RaiA is a bacterial protein that associates with ribosomes and inhibits translation. The site considered here is a mostly helical surface, rich in charged side chains with a few hydrophobic ones among them, and the binder is an antibody Fv.

The target sequence: MQVPLEITFRGLPHSDAVEGKIREKTAKLEQLCDSIISCKVVVEAEHHHQHQGNLFHVRIDLSVPQKQIVVSRDHHDKQAHEDVYVALRDAFDAAKRQLEAYIHR

The starting design: VH: QVQLVQSGAEVKKPGSSVKVSCKASGGTFGNLFIHWVRQAPGQGLEWMGEILARKNVTDYNQRFKGRVTITADESTSTAYMELSSLRSEDTAVYYCAREYASDPYLFLDIWGQGTLVTVSS VL: DIVMTQTPLSLSVTPGQPASISCRSSQSLLESDGSNFLHWYLQKPGQSPQLLIYEASNRASGVPDRFSGSGSGTDFTLKISRVEAEDVGVYYCMQTFSSPYTFGQGTKLEIK

The two are predicted to dock like this:
């Protein structure tokens, strides 16, 4: 990977599997756009004491020339956010959509 | 007035492969994704995958993992979809469609005429 | 995968009367900027699908204003204010929020 990538876990322990998935998805974004300067990904778990499971939030900051692309996934759809891999997919697909708009301008 | 023109209908035996072409007429693909969508007889639409021709970047519906390969030749403005290990369930009309990218939002605004692929023994 | 559910699956309408088609998704299609990644297509008999509505409520170029889309999140509606003979075909909703992109089952519109 040629682009600096920073991965932060908040409210959950580090996971090699999740980190590996993040690196895989970031590499896909690099294939789409060769002018990405840097990428920061924050994975956060929100614990629910009265209900089942955690909700996961994913934030992605992409630096590209003359623009900062920011994706923040804070949806109330329980099924989509109770699986960290679904939260990652949704966040990275949003990043892809914004990156496509950037490269088509 | 860009149009997507697909290759003609094909009849294939089970176990073989088919490669369908999709050519931009009256323009180029530019920085736009080309998608492949199929429709079995009397059934709904099923997304197969996409390609950005300029960068040769693909994404596939995992349902077709290992059987579908999408490629493109930017110099001829032609995309290709190859489906291997054909089964009778793969009998369908295969469409290519172009992604509209004047905004950040992805939707399919131009469709090819479709290519009927019949898989029979 | 995001499941898209259309109702009704079939609709028979007297010319000049309104029609309404519902599409529900198994997860929200709403982006943080307020956009919904839900689109409507019409497939006329023997033809390729054609775009009607993009991002829930925007009419595609050349689409008559009797077609309108509404809704947000998980519930979306396509309305035709006065159905005409040329509106016959199968209507599909499609989500492009997350890969794999998925379509509803289709709603067949007929003139009675």

All structures and binding effects here are computed, and none was measured. Numbering runs sequentially along each chain rather than by an antibody scheme. Antibody residues are marked VH or VL, and their contact partners belong to RaiA. Each design is built on and compared with the best so far, called the working design.

The first design combines VH Glu50 to Trp, VL Gln27 to Tyr and VL Thr96 to Gln, and predicted affinity falls sharply. Originally, VH Glu50 forms a salt bridge with Lys96, VL Gln27 hydrogen-bonds to Arg89 and Asp90, and VL Thr96 makes a backbone hydrogen bond to Arg97. The variant cannot be placed reliably, but trading polar partners for bulky rings is a plausible cost.

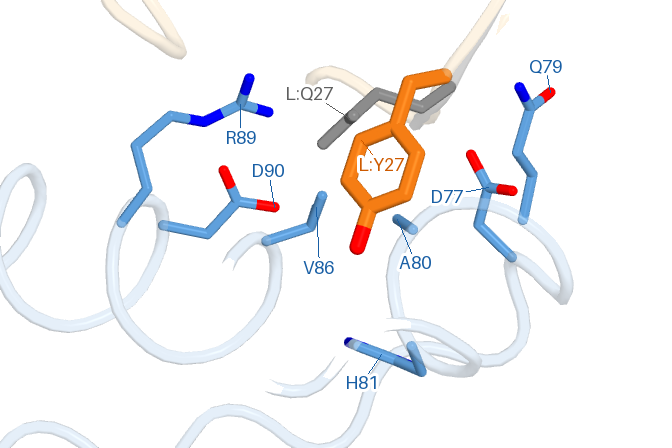
VL Gln27 to Tyr, overlaid on the earlier pose, with the old side chain gray, the new one orange and target residues including Arg89 and Asp90 blue. Only one of the repeated predictions is pictured each time, with dashes for its possible hydrogen bonds; the description keeps to bonds found in a majority of the models.

With VH Asn31 to Tyr, VH Ala101 to Ser and VL Phe37 to Asp, predicted affinity is much lower. VH Asn31 normally contacts His104, VL Phe37 lies against Arg97, and VH Ala101 has no stable partner. No dependable structure emerges, so losing the ring beside Arg97 is only one candidate explanation.

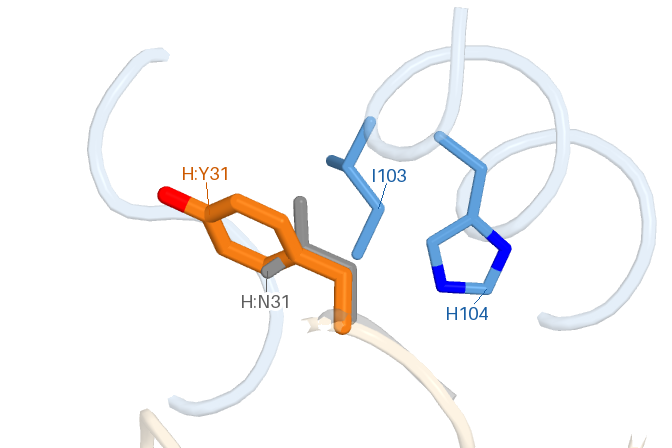
VH Asn31 to Tyr, overlaid on the earlier pose near target Ile103 and His104.

VH Leu106 to Tyr, on its own, lowers predicted affinity. The leucine rests against Arg97 and Glu100. The larger ring may fit poorly in these surroundings, though its position is uncertain.

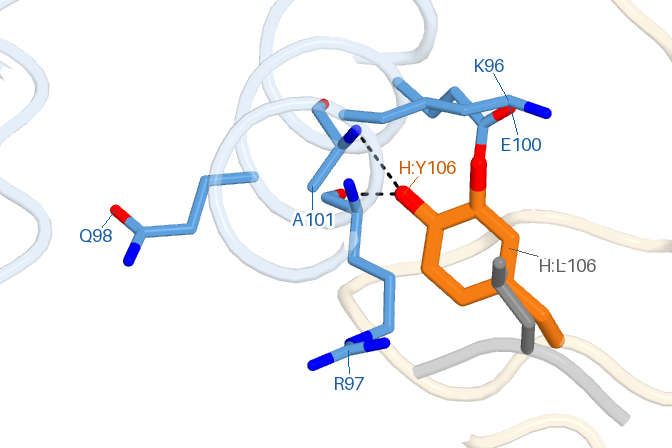
VH Leu106 to Tyr beside target Arg97 and Glu100.

Combining VH Leu32 to Met, VH Phe33 to His and VH Pro104 to Ala sends predicted affinity far lower. The leucine touches His104, the phenylalanine meets the target's Leu32, Lys96 and Glu100, and the proline makes no lasting contact. A smaller, more polar ring might weaken that packing, but the new arrangement is unresolved.

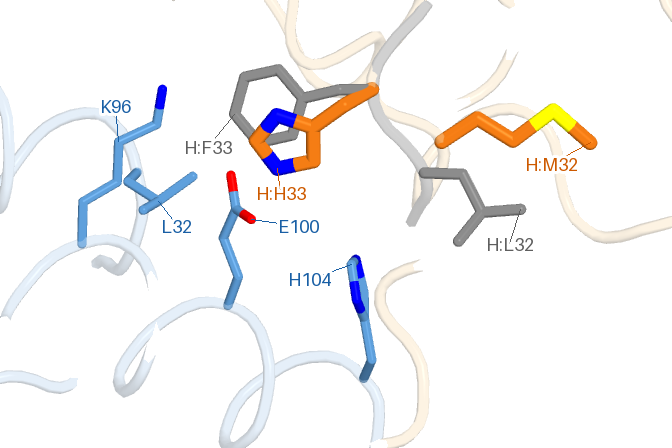
VH Phe33 to His and VH Leu32 to Met, overlaid on the earlier pose near target Leu32, Lys96, Glu100 and His104.

When VH Leu106 to Tyr is paired with VL Phe97 to Arg, predicted affinity falls steeply. VL Phe97 sits against Arg73, His75 and Asp90, with a backbone hydrogen bond to Arg97. The model settles on no clear complex, but a positive charge near two target arginines could add to the tyrosine's cost.

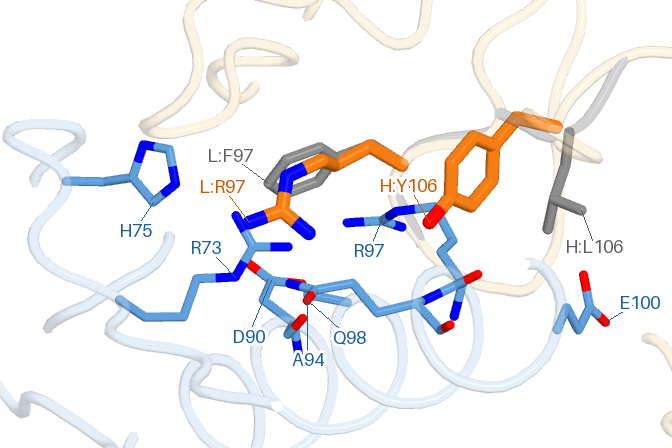
VL Phe97 to Arg and VH Leu106 to Tyr, overlaid on the earlier pose near target Arg73, Arg97 and Glu100.

The single mutation VH Lys55 to His gives much lower predicted affinity. Lysine forms a salt bridge with Asp34. The shorter, mostly neutral histidine probably loses it without compensation, although its contacts cannot be assigned.

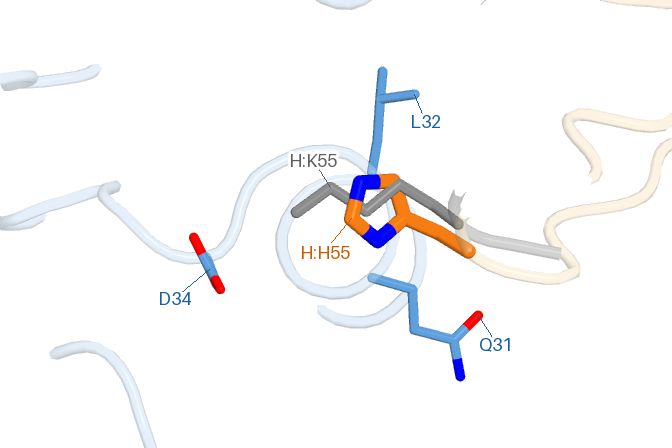
VH Lys55 to His beside target Gln31, Leu32 and Asp34.

Next come VH Glu50 to Met and VH Leu52 to Val, and predicted affinity falls a long way. The leucine only grazes the target's Leu32, while the glutamate pairs with Lys96. That lost charge pair is the likelier cause, with no trustworthy structure to confirm it.

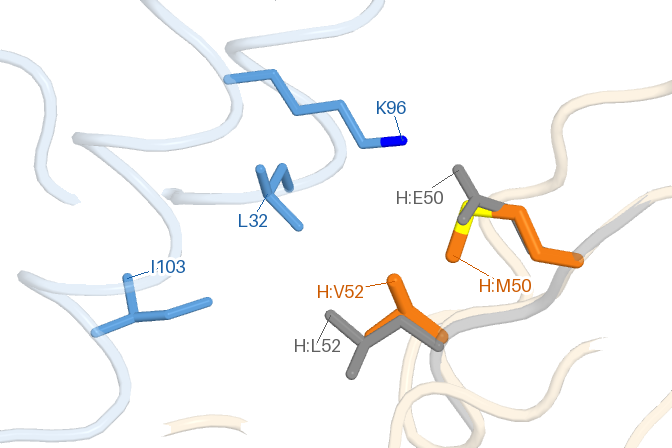
VH Glu50 to Met and VH Leu52 to Val, overlaid on the earlier pose near target Leu32, Lys96 and Ile103.

For VH Asp103 to Phe with VL Ser98 to Lys, predicted affinity is far lower. The aspartate has no regular partner, but the serine hydrogen-bonds to Asp90 and nestles against Arg89. Placement is uncertain, though a long, positive lysine could crowd and repel that arginine.

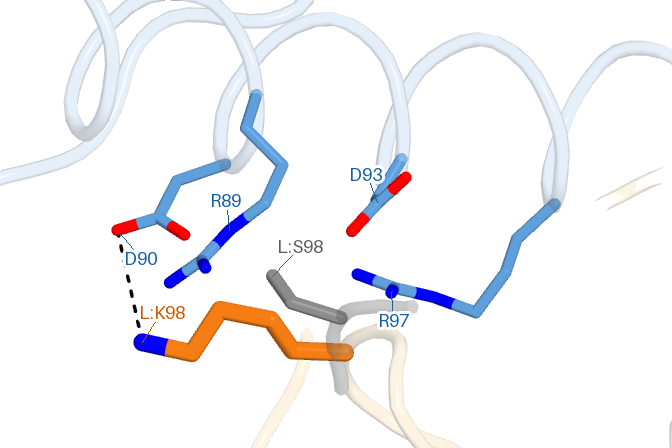
VL Ser98 to Lys beside target Arg89, Asp90 and Asp93.

VL Phe97 to Gln alone makes predicted affinity fall sharply. Its new contacts are unclear, but a flexible amide presumably cannot replace the broad ring against Arg73, His75 and Asp90.

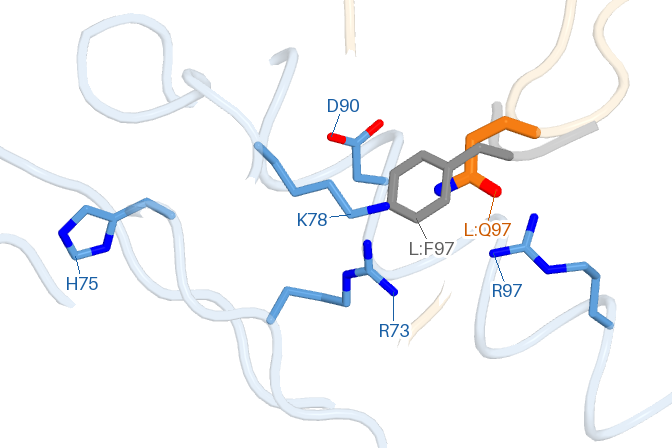
VL Phe97 to Gln among target Arg73, His75, Asp90 and Arg97.

With VH Glu99 to Leu, predicted affinity rises. The glutamate sits close to the target's Glu100, whereas leucine just brushes Glu100 and His104, so the gain probably comes from relieving repulsion. Nearby, VH Asp59 gains a salt bridge to Lys96 and VH Ala101 meets Glu100. In exchange, VH Glu50 now lies near Glu100, and packing is lost between VH Phe33 and Lys96 and between VL Ser98 and Arg89. This becomes the working design.

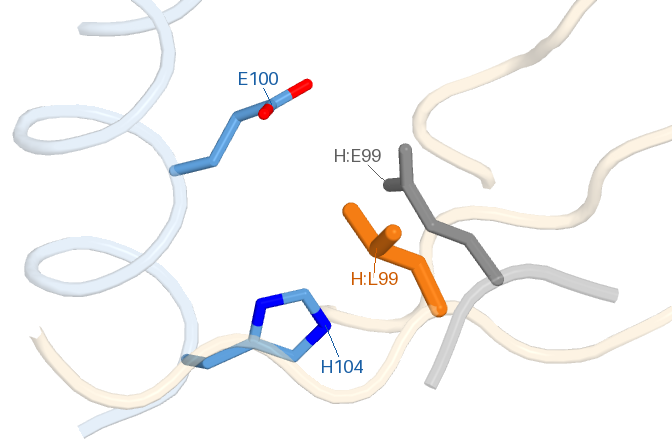
VH Glu99 to Leu beside target Glu100 and His104.

Adding VH Asp59 to Ser, VL Ser98 to Thr and VL Ser99 to Arg leaves predicted affinity much lower. The aspartate's bridge to Lys96 is removed, and the serines' hydrogen bonds around Arg89 and Asp93 may be disturbed. Without a reliable complex, the effects remain conjecture.

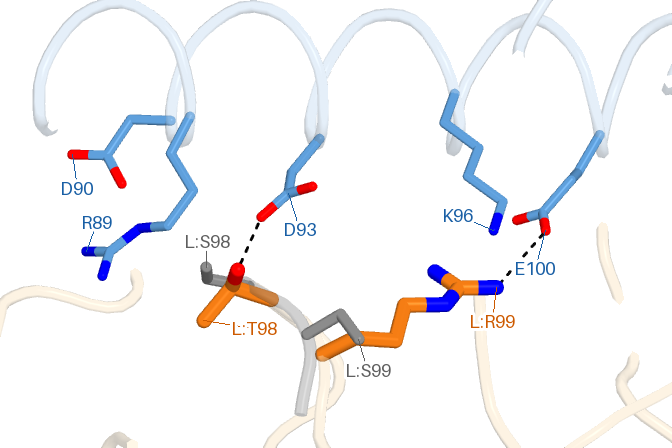
VL Ser98 to Thr and VL Ser99 to Arg near target Arg89, Asp93 and Lys96.

After VH Lys55 to Asn, predicted affinity is about the same. Asparagine gives up the Asp34 salt bridge and packing against target Leu32, but hydrogen-bonds to the backbone of Gln31 and Leu32. VL Ser98 also loses its bond to Arg89. The new bonds may supply compensation that histidine could not. The working design keeps lysine.

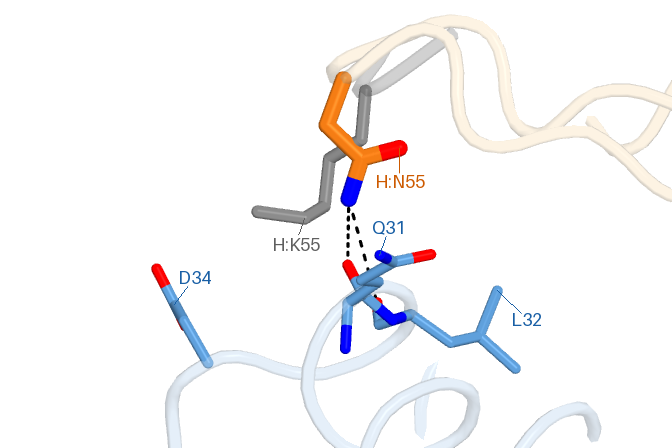
VH Lys55 to Asn beside target Gln31, Leu32 and Asp34.

VH Phe33 to Gly together with VH Ser102 to Gly lowers predicted affinity greatly. The phenylalanine now lies against Glu100 and Ile103, while the serine skims the target's Ala101. Glycines remove that ring and may loosen both loops, though the resulting structure is uncertain.

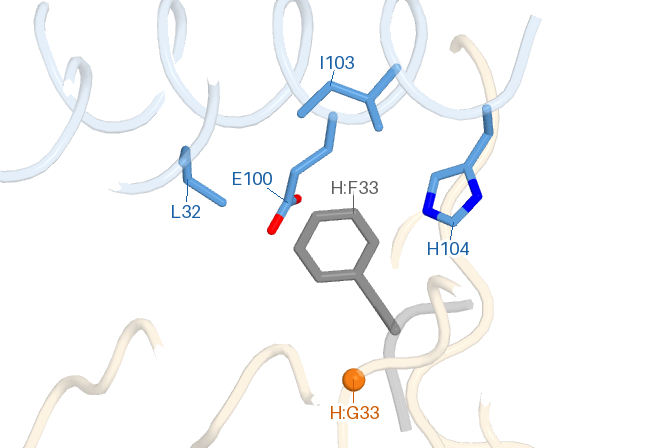
VH Phe33 to Gly near target Glu100, Ile103 and His104.

A design carrying VH Asp59 to Ala, VH Leu106 to Asp and VL Phe97 to Leu has far lower predicted affinity. It sacrifices a bridge to Lys96, alters two side chains that press against Arg97, and may put an acid near Glu100. Any of these could matter, and no convincing complex is found.

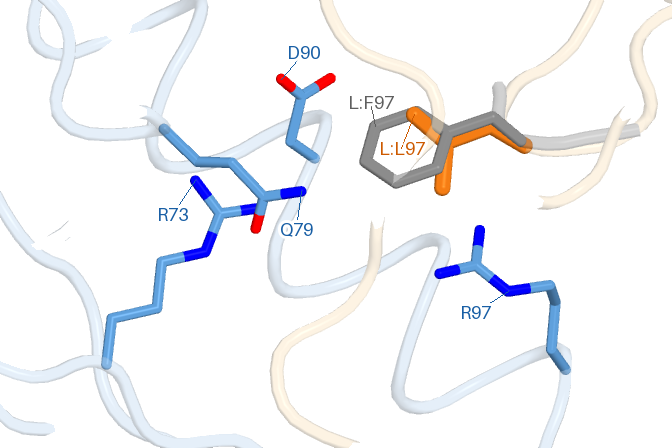
VL Phe97 to Leu, overlaid on the earlier pose near target Arg73, Asp90 and Arg97.

Pairing VH Leu106 to Asn with VL Phe97 to Tyr gives higher predicted affinity. Asparagine stays against Arg97 and adds a hydrogen bond to Glu100. Tyrosine preserves the contacts with Asp90 and Arg97, reaches Arg73 and Gln79, and hydrogen-bonds to Arg73. Elsewhere, VH Leu99 settles against Glu100, VL Thr96 regains its backbone bond to Arg97, and VL Ser98 again lies against Arg89. Both mutations add polar contacts while retaining packing, so either could be responsible, and both enter the working design.

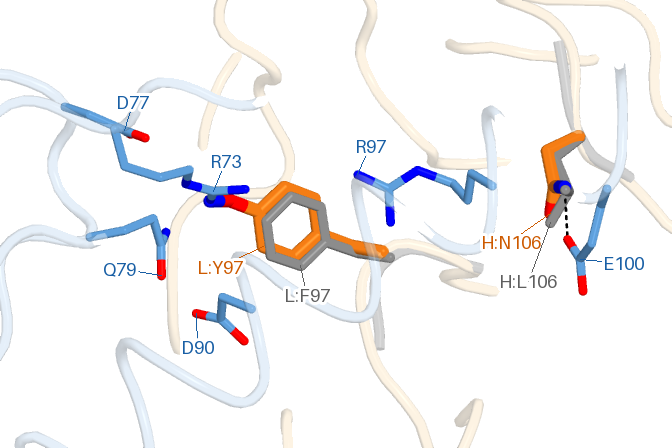
VL Phe97 to Tyr and VH Leu106 to Asn among target Arg73, Gln79, Asp90, Arg97 and Glu100.

With VL Thr96 to Trp and VL Ser99 to Arg, predicted affinity falls heavily. These small residues make backbone hydrogen bonds to Arg97 and Asp93, respectively. Bulky replacements may push the loop out of position, but the model is too uncertain to show this.

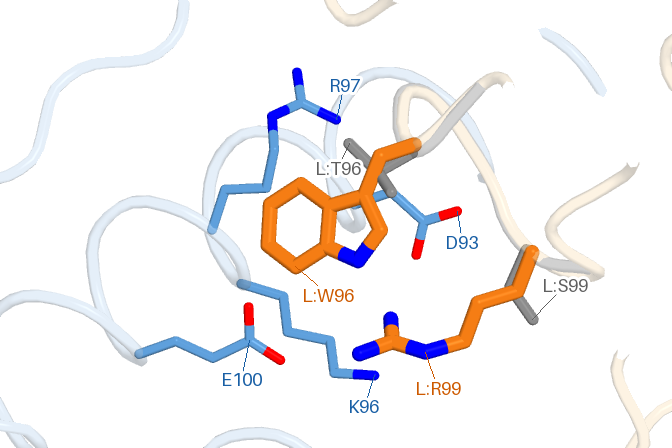
VL Thr96 to Trp and VL Ser99 to Arg, overlaid on the earlier pose near target Asp93 and Arg97.

Introducing VH Leu52 to Phe, VH Thr58 to Ala and VH Asn106 to Tyr raises predicted affinity, and all three are kept. Phenylalanine offers more hydrophobic surface to the same target residues, Leu32 and Ile103, while the alanine loses threonine's backbone hydrogen bond to Lys28. Tyrosine retains the bond to Glu100 and lies against both Arg97 and Glu100. VH Phe33 also reaches His104, VH Ala101 shifts from Glu100 to the target's Ala101, and VH Leu99 eases off Glu100.

Tyrosine at VH 106 lowered predicted affinity in the starting design. Its value may depend on its surroundings, such as the removal of VH Glu99, or the accompanying mutations may supply the gain.

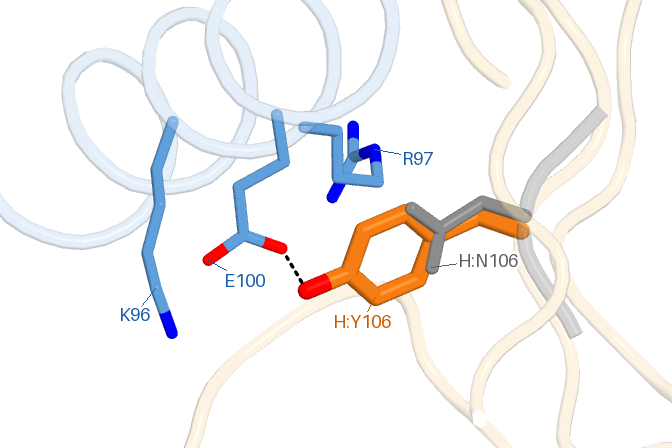
VH Asn106 to Tyr beside target Lys96, Arg97 and Glu100.

This working design is the best overall, with a confidently modelled interface and far higher predicted affinity than the start. It carries VH Leu52 to Phe, VH Thr58 to Ala, VH Glu99 to Leu, VH Leu106 to Tyr and VL Phe97 to Tyr.

Its sequence: VH: QVQLVQSGAEVKKPGSSVKVSCKASGGTFGNLFIHWVRQAPGQGLEWMGEIFARKNVADYNQRFKGRVTITADESTSTAYMELSSLRSEDTAVYYCARLYASDPYYFLDIWGQGTLVTVSS VL: DIVMTQTPLSLSVTPGQPASISCRSSQSLLESDGSNFLHWYLQKPGQSPQLLIYEASNRASGVPDRFSGSGSGTDFTLKISRVEAEDVGVYYCMQTYSSPYTFGQGTKLEIK

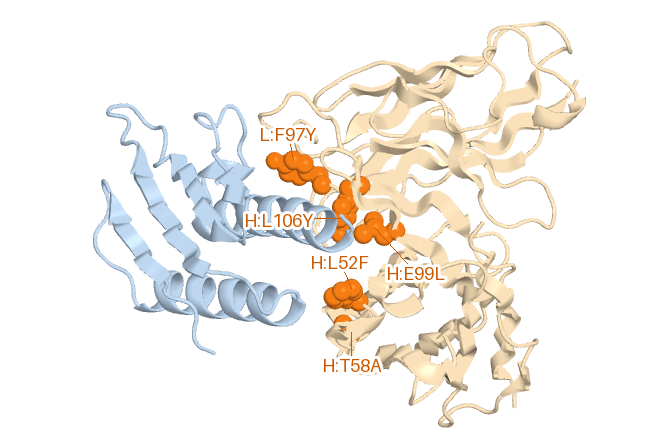
The final complex, with RaiA pale blue, the antibody pale orange and side chains that differ from the start as orange spheres.

Against RaiA, the predictions favor aromatic packing bordered by matched charges. Phenylalanines at VH 33 and VH 52 cover the patch around target Leu32, Ile103 and His104. VL Phe37, VL Tyr97 and VH Tyr106 gather around Arg97. VL 97 appears to need a ring, while VH 106 accommodates a neutral hydrogen-bond donor to Glu100 in a suitable context. Acids at VH 50 and VH 59 pair with Lys96, and VL Glu31 pairs with Arg73 and Arg97. VH 55 accepts lysine or asparagine, and VL Gln27 and the small serines at VL 98 and VL 99 supply hydrogen bonds along Arg89, Asp90 and Asp93.

The clearest things to avoid are glutamate at VH 99, histidine at VH 55 and loss of the ring at VL 97. More tentatively, since these mutations came in groups, the predictions also disfavor removing the acids that face Lys96, stripping the rings from VH 33 or VL 37, and placing bulky or positive side chains at VL 96, 98 and 99.